We begin with a helical minibinder of 93 residues, set against an MmcQ/YjbR family DNA-binding protein from Rhodospirillales.

The target sequence is: MNLNEFNQFCKSLPYTTHIVQWHGSHVWKIGSKIFAIGSWGNKKNSGITFKVSKITFECLKDEAGLRPAPYLAARGMSWLQCYNEDTLNSNDLKSHLIESYSLVSPNSKKNSII

The starting design is: SRMSRAERERLRRKYATYLRRIRAIAERVAAGEELSEEELEELEEIEREVARSSSSILAILLRVLARRLLRNPGRQLTAADYRLIARVEELIQ

Co-folded model of the target and the binder:
């Protein structure tokens, strides 16, 4: 998933806002809460960052092309960063962005997307 | 694209069948048995078919589970493997 795809998809979700912070990272929020961060051009921290359930974090954190999100996971938060497509393709990432959006949204209902 | 309720239910039942097959294979590996050529082919088909049919969180985890077994067919199962099996089972239910 490239920058344009990431921004177009996050924009398509209801009530989202966008800012550029942290040396060119694309930050997407619902209300005051971040649900996605996209970073390109920084090799160490480049990738798409999203919230997952604690169990999904433990299941996926060591898979190829995935890692605990820099800074956020160090604070004990269940956030992953995807930095290549070895495990998650663009459609898989869209599902994770929807799940992250749902997890951080006020009054959100948990929906299984099979 | 958006799936119908009937299509989601069909995929859920199909994925329950895949998990049952994976659990049977995992139980044989835990007993110290080697995977047969037929079992390896079955795991490859499961990974391929799930990747083609859905990108849901359940499908992603099921696909990762099948891939873990394929990549290390002679190894013992770890606690992480059992946690992944349990999570997939929970999501199917």
């Amino acid at each position: 998933m490239n920058l344009n795809e990431f921004n177009q998809f996050c924009k398509s979700l209801p009530y989202t806002t966008h800012i550029v912070q942290w040396h060119g990272s694309h930050v997407w929020k619902i209300g005051s809460k971040i649900f996605a961060i996209g970073s390109w051009g920084n090799k160490k921290n480049s990738g798409i960052t999203f919230k997952v359930s604690k169990i999904t974090f433990e299941c996926l954190k060591d898979e190829a092309g995935l890692r605990p999100a820099p800074y956020l996971a160090a604070r004990g938060m269940s956030w992953l960063q995807c930095y290549n497509e070895d495990t998650l393709n663009s459609n898989d990432l869209k599902s994770h962005l929807i799940e992250s959006y749902s997890l951080v949204s006020p009054n959100s209902k948990k929906n299984s997307i099979i | 694209s958006r799936m119908s309720r009937a299509e989601r239910e069909r995929l859920r039942r199909k994925y329950a069948t895949y998990l049952r097959r994976i659990r049977a294979i995992a139980e044989r590996v835990a007993a110290g048995e080697e995977l047969s050529e037929e079992e390896l082919e079955e795991l490859e088909e499961i990974e391929r078919e799930v990747a083609r049919s859905s990108s849901s969180i359940l499908a992603i985890l099921l696909r990762v589970l099948a891939r873990r077994l394929l990549r290390n067919p002679g190894r013992q199962l770890t606690a992480a493997d059992y946690r992944l099996i349990a999570r997939v089972e929970e999501l199917i239910q």

Nothing here has been tested at the bench, so the structures and all changes in binding are computed predictions.

The binder sits on the target mainly through its third helix. Just before that helix, binder S55 lies against target N91 and hydrogen-bonds to D92 and S95. Along the helix, binder I57, I60, L61 and V64 form a hydrophobic stripe facing target S95, H96, L88, D92, L60 and E63. Binder R63, R67 and R68 add salt bridges to target D92 and E63. From the fourth helix, binder L84 and R87 reach target C59, and R87 also touches I55. Each mutant is made from the best design so far and compared with it, and mutations always refer to the binder.

Our first mutant, I60L, is predicted to destabilize the complex severely. The isoleucine in helix 3 rests against target L88 and D92, and with leucine there the binder cannot be placed reliably. The two side chains are the same size but branch at different carbons, which suggests that shape matters here as well as hydrophobicity.

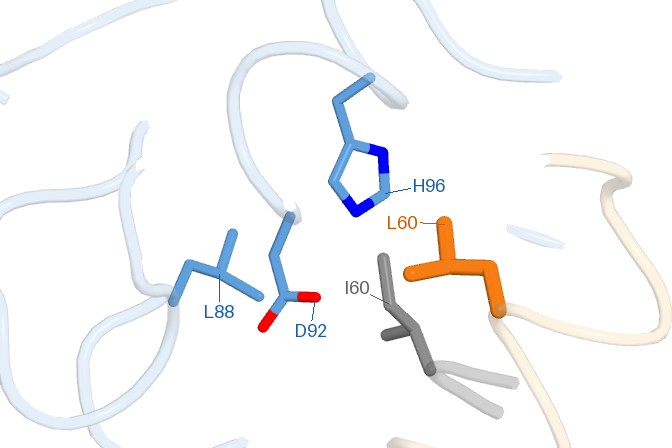
I60L beside target L88, D92 and H96, with the old side chain in gray, the new one in orange and the target's residues in blue. Each close-up shows one of several predicted models, with close polar atoms joined by dashes; the discussion ignores those that don't recur across predictions.

With M3V, the predicted stability of the complex is essentially unchanged. Position 3 is in the loop at the binder's N-terminus, and neither methionine nor valine keeps a lasting hold on the target. We stay with the starting design.

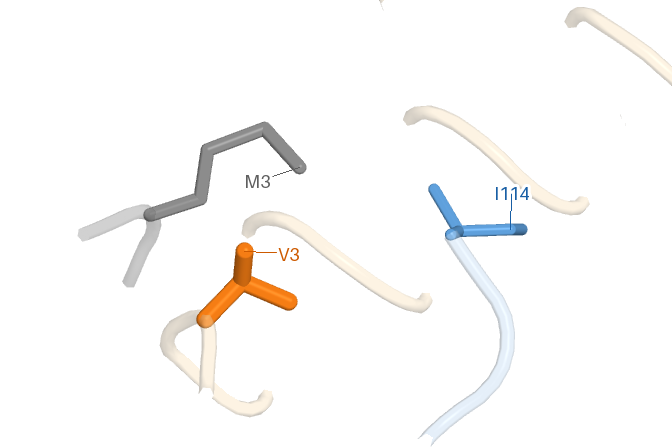
M3V near target I114, with the old binder superimposed on the new pose.

R67H is predicted to destabilize the complex strongly. This helix 3 arginine forms a salt bridge with target E63 and hydrogen-bonds to T87 and the backbone of D86. Histidine is shorter and mostly uncharged, so it probably cannot span those partners, and the mutant has no dependable binding pose.

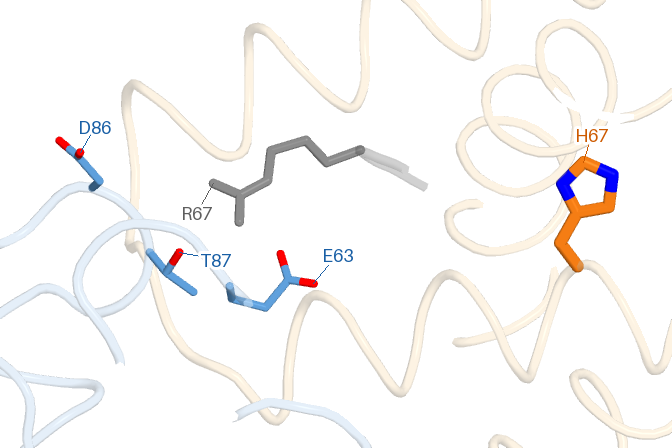
R67H with target E63, D86 and T87, the mutant overlaid on the earlier design's pose.

For I60A, the prediction is a much less stable complex. Alanine removes most of the side chain that meets target L88 and D92, and the binder's placement again becomes uncertain. Taken with the leucine mutant, this suggests that the site needs both the bulk of isoleucine and its particular shape.

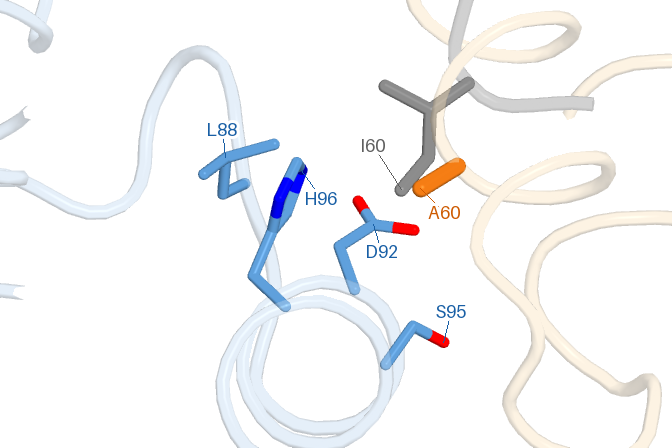
I60A among target L88, D92, S95 and H96.

R67Y is predicted to destabilize the complex by a wide margin. Tyrosine is longer than histidine and can donate a hydrogen bond, yet it too leaves the pose unresolved. Neither ring offers the flexible, positively charged group that arginine presents to target E63, D86 and T87, which is a likely reason for both results.

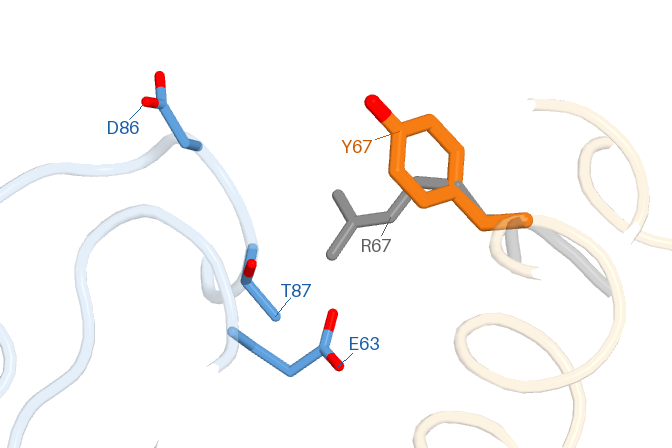
R67Y superimposed on the earlier design's pose, next to target E63, D86 and T87.

L61K brings a large predicted loss of stability. Binder L61, in the middle of helix 3, makes a leucine-to-leucine contact with target L60. Lysine would put a charge against that nonpolar surface, where shedding water is costly, and no convincing arrangement of the complex emerges.

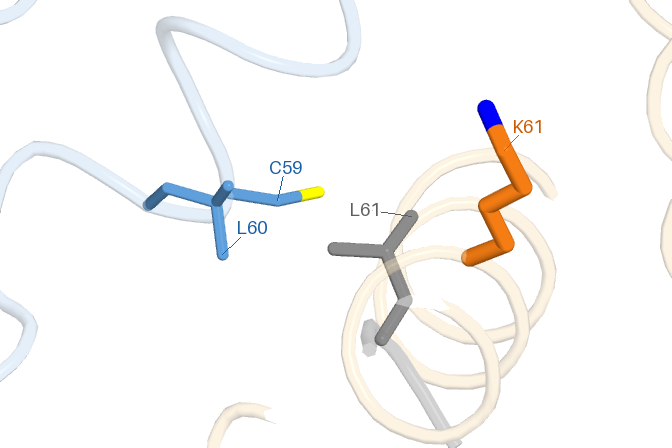
L61K facing target C59 and L60.

L84Q is predicted to stabilize the complex. In helix 4, the leucine simply leans on target C59. Glutamine keeps that contact, extends it to E58 and hydrogen-bonds to the E58 backbone. An amide plausibly suits this spot because it can satisfy an exposed backbone group, which leucine cannot do.

The interface also grows elsewhere. Binder L61 now touches target C59, binder L91 meets target I55, and binder L58 makes a backbone-to-backbone hydrogen bond with I113 in the target's C-terminal tail. These changes may share in the gain, and the L84Q mutant becomes the best design so far.

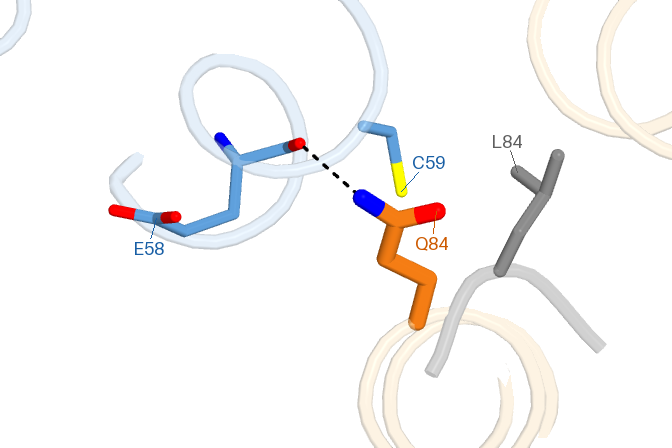
L84Q alongside target E58 and C59.

A59L is predicted to destabilize the complex. The helix 3 alanine only grazes target I113, and the larger leucine finds no lasting contact of its own. Meanwhile, binder L58 loses its backbone bond to I113, and both L58 and binder R12 let go of I114. The added bulk may disturb how the target's tail lies on the binder, so we keep alanine.

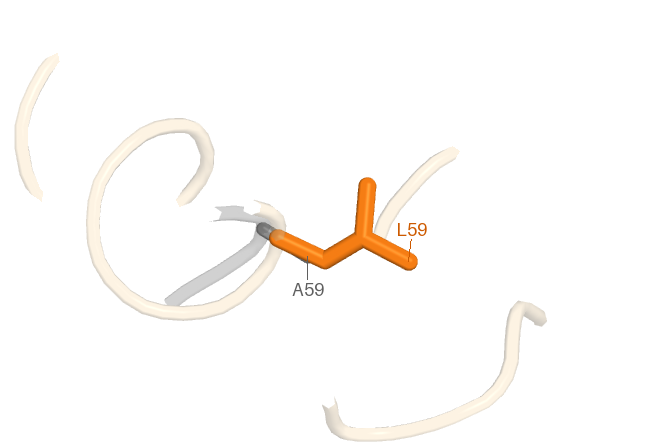
A59L, with no target residue near enough to be drawn.

V29R makes for a more stable complex in the prediction. The position is in a binder loop, and neither valine nor arginine engages the target consistently. The differences appear elsewhere: binder I57 reaches target I113, binder R71 pairs with target E63, and the hydrogen bond from binder Q84 moves from the backbone of E58 to that of C59. At the same time, binder I60 leaves target L88, and binder R68 loses its bond to the C59 backbone.

These contacts do not explain how a distant arginine helps. We carry V29R forward together with L84Q.

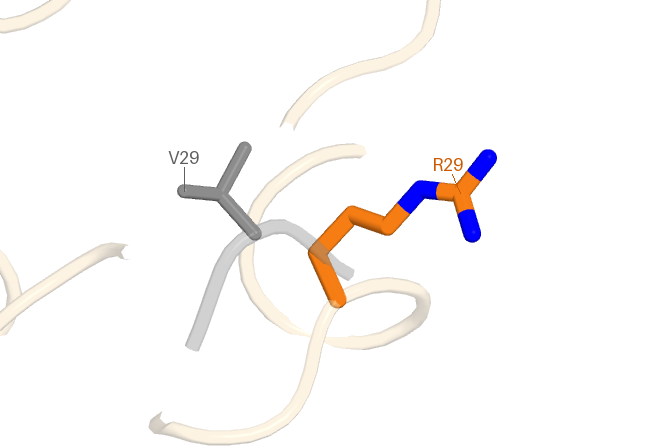
V29R, with the old binder overlaid on the new pose and no target residue close enough to show.

L61E is predicted to destabilize the complex greatly. By now the leucine covers both C59 and L60 of the target, and glutamate in its place leaves the binder without a well-defined pose. Since a positive and a negative side chain both do poorly, the likely problem is placing any charge on this hydrophobic patch.

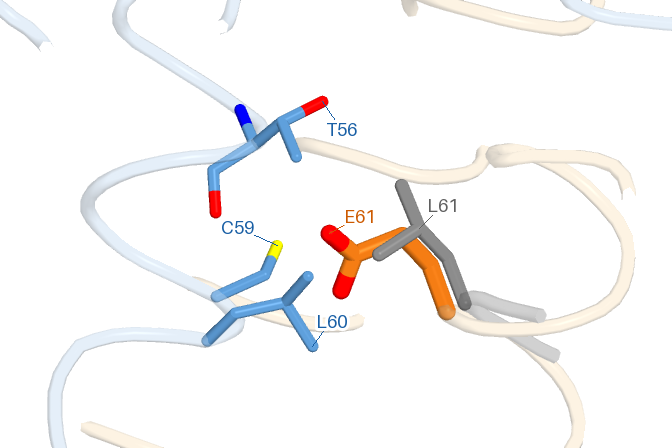
L61E laid over the earlier design's pose, with target T56, C59 and L60.

L40M neither stabilizes nor destabilizes the predicted complex to any clear degree. This helix 2 position stays clear of the target with either side chain. The salt bridge between binder R71 and target E63 disappears at no evident cost, which suggests that it contributes little. The mutation is not kept.

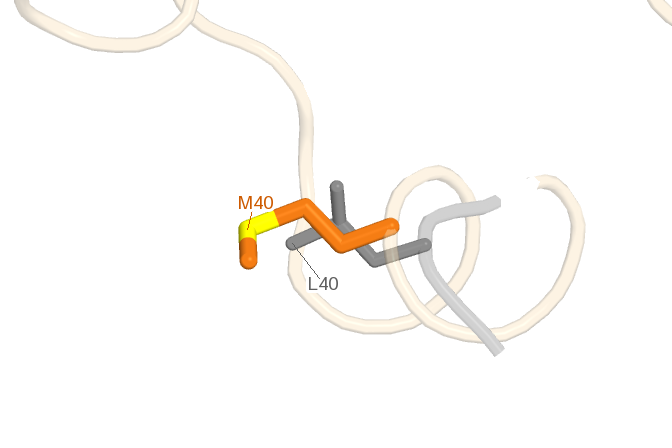
L40M, with no target residue within drawing range.

R63K leaves the predicted stability about where it was. The helix 3 arginine forms a salt bridge with target D92 and a hydrogen bond to the backbone of T87. Lysine retains the salt bridge and gives up the hydrogen bond, while binder L58 gains a contact with target I113. Positive charge near D92 may therefore be the main thing this position supplies. With no clear gain, arginine stays.

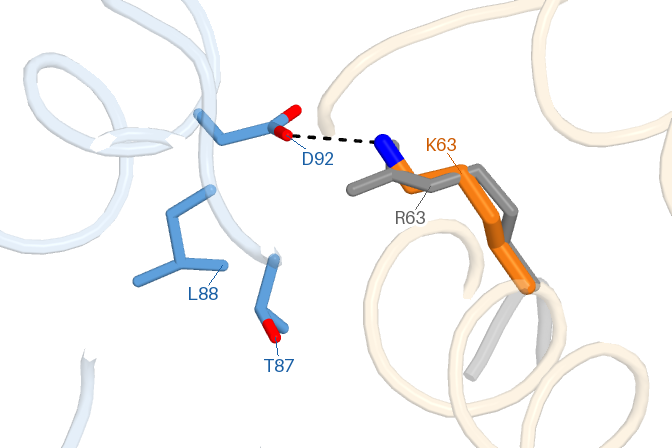
R63K near target T87, L88 and D92.

I57L is predicted to destabilize the complex substantially. At the start of helix 3, isoleucine nestles among target S95, H96, E99 and I113, and its backbone hydrogen-bonds to that of I113. Leucine holds on to H96 and E99 alone.

The effects spread to helix 4, where binder Q84 and R87 lose their hold on target C59 and binder E90 parts from target I55. Binder I60 and R68 recover their earlier contacts, but evidently not enough to compensate. Moving a branch by one carbon seems to change how the whole binder sits.

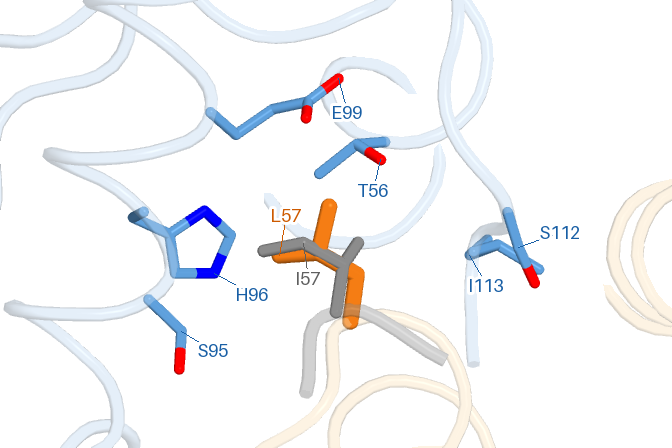
I57L surrounded by target T56, S95, H96, E99, S112 and I113.

For R12F, the prediction is that the complex is stabilized. Position 12 is in helix 1, and both the old and the new side chain lie against I114, the target's last residue. An aromatic ring is a natural partner for isoleucine and may cover it better than a flexible, charged arginine does.

That remains an inference, because no new contact appears. In fact, binder I57 no longer rests against target I113, nor binder Q84 against target C59, although the Q84 hydrogen bond persists. R12F joins L84Q and V29R in the best design so far.

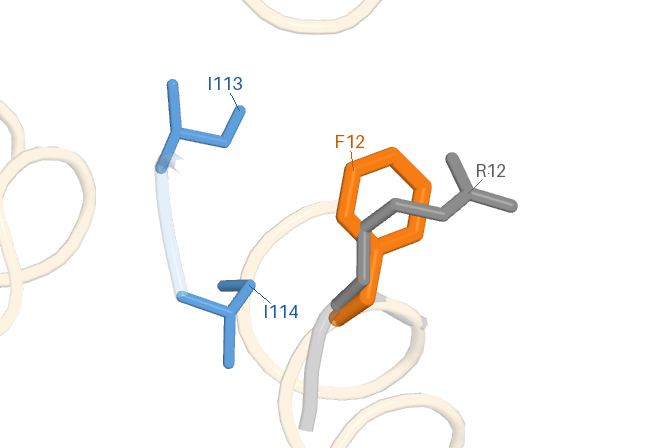
R12F next to target I113 and I114.

M3I has no appreciable effect on predicted stability. Methionine and isoleucine each just brush target I114, and a backbone hydrogen bond forms between binder I57 and target I113 without any clear benefit. As with valine, this loop position seems indifferent to the swap, and methionine remains.

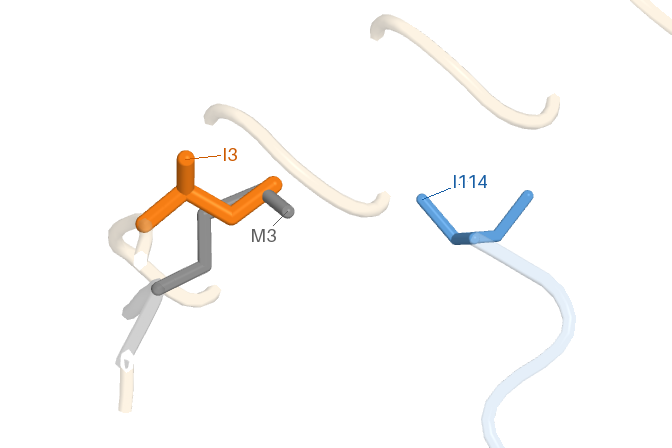
M3I in the vicinity of target I114.

R87Y is predicted to leave the complex far less stable. In the current design, this helix 4 arginine lies along target E58 and C59 and forms a salt bridge with E58. Tyrosine gives all of that up and touches I55 instead, while binder E90 loses its own contact with I55.

In helix 3, binder I60 regains target L88, and binder R67 re-forms contacts with target E63 and T87 that had lapsed. Even so, the balance is unfavorable, probably because tyrosine cannot replace a long cationic side chain beside E58.

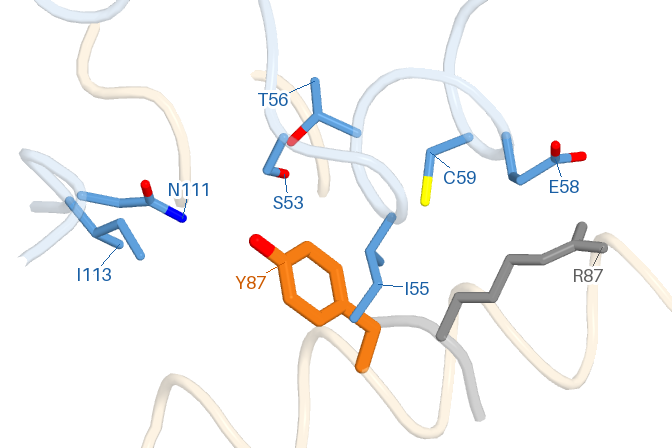
R87Y with target I55, T56, E58, C59 and their neighbors.

S55P is predicted to destabilize the complex. In the loop leading into helix 3, serine sits against target N91 and D92, hydrogen-bonds to D92, and uses its backbone to bond with S95. Proline preserves everything except the bond to D92. It has no hydrogen to donate, so that missing bond is the simplest explanation, though a stiffer loop could also contribute.

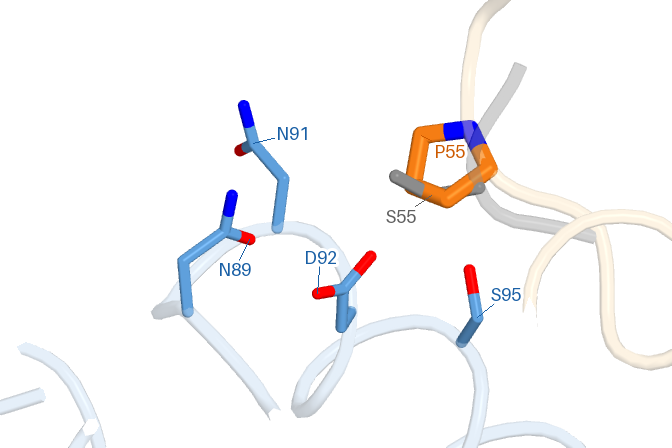
S55P beside target N89, N91, D92 and S95.

With E90M, we see a large predicted destabilization. The helix 4 glutamate lies against target I55, and methionine might seem a good match for that nonpolar neighbor. Yet the mutant cannot be positioned on the target with any certainty. The contact does not explain this, though the glutamate's charge may matter to the binder itself.

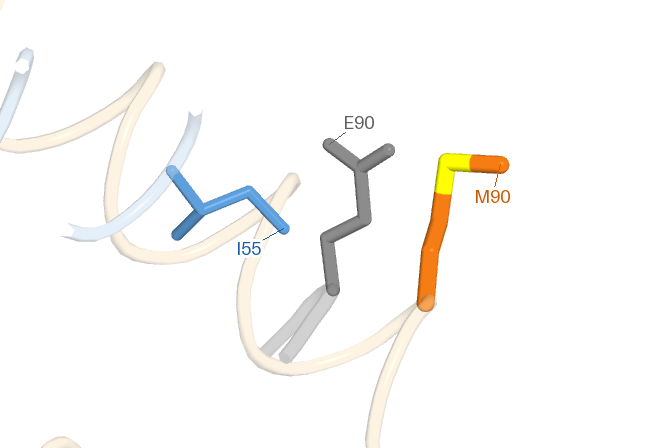
E90M near target I55, with the mutant superimposed on the earlier design's pose.

L61I is predicted to destabilize the complex heavily. Leucine spans target C59 and L60, whereas isoleucine reaches only L60. Binder Q84 also loses its bond to the C59 backbone, and binder R87 comes away from target E58 and C59. Renewed contacts from binder I60 and R68 do not make up for this. Together with the lysine and glutamate mutants, the result suggests that position 61 needs both a nonpolar side chain and the shape of leucine.

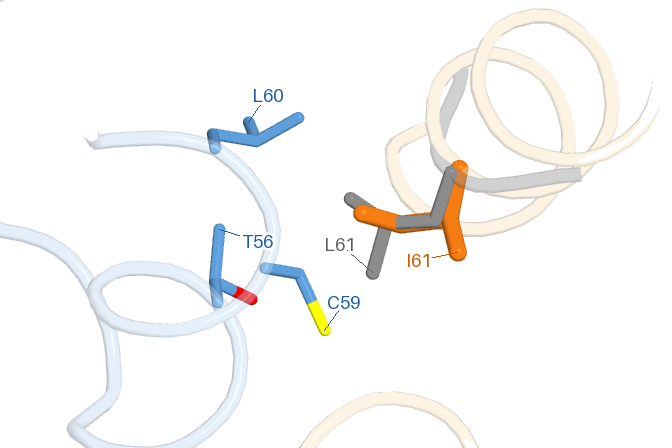
L61I opposite target T56, C59 and L60.

The best design overall therefore carries R12F/V29R/L84Q. Its complex is predicted to be far more stable than that of the starting design, and its interface is modelled with confidence.

The final sequence is: SRMSRAERERLFRKYATYLRRIRAIAERRAAGEELSEEELEELEEIEREVARSSSSILAILLRVLARRLLRNPGRQLTAADYRQIARVEELIQ

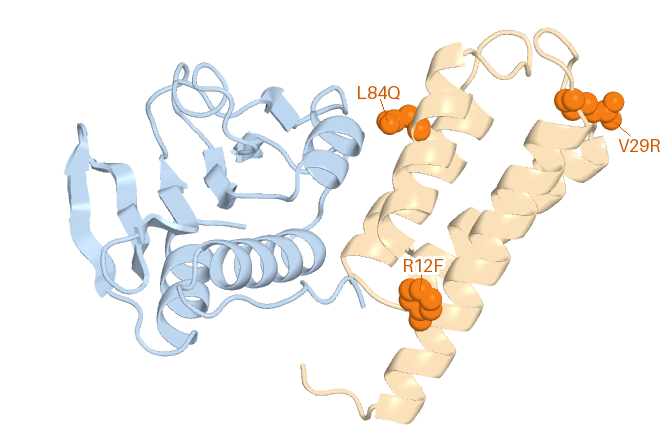
The whole final complex, with the target in pale blue, the binder in pale orange and the side chains that differ from the start as orange spheres.

So what does this target want from a binder? At the center, the predictions favor a precisely shaped hydrophobic stripe on helix 3: isoleucine at 57 against target S95, H96 and E99, isoleucine at 60 against target D92, and leucine at 61 over target C59 and L60. Swaps between leucine and isoleucine are best avoided at all three, as are a small residue at 60 and a charge at 61.

Around that stripe, the predictions favor polar partners for the target's acids and backbone. That means serine at binder 55 and either arginine or lysine at 63 for target D92, arginine at 87 for target E58, and glutamine at 84 for the backbone near target C59. Arginine is also preferred to histidine or tyrosine at binder 67, although that was tested only in the starting design and its contacts do not persist in the final one. Proline at 55 and tyrosine at 87 are disfavored.

At the target's tail, the predictions favor phenylalanine at binder 12 against I114, and alanine over leucine at 59, which appears to let binder L58 lie along I113 and I114. They also favor glutamate over methionine at binder 90 and arginine over valine at 29, for reasons the contacts leave open, while the swaps at binder 3 and 40 make little difference.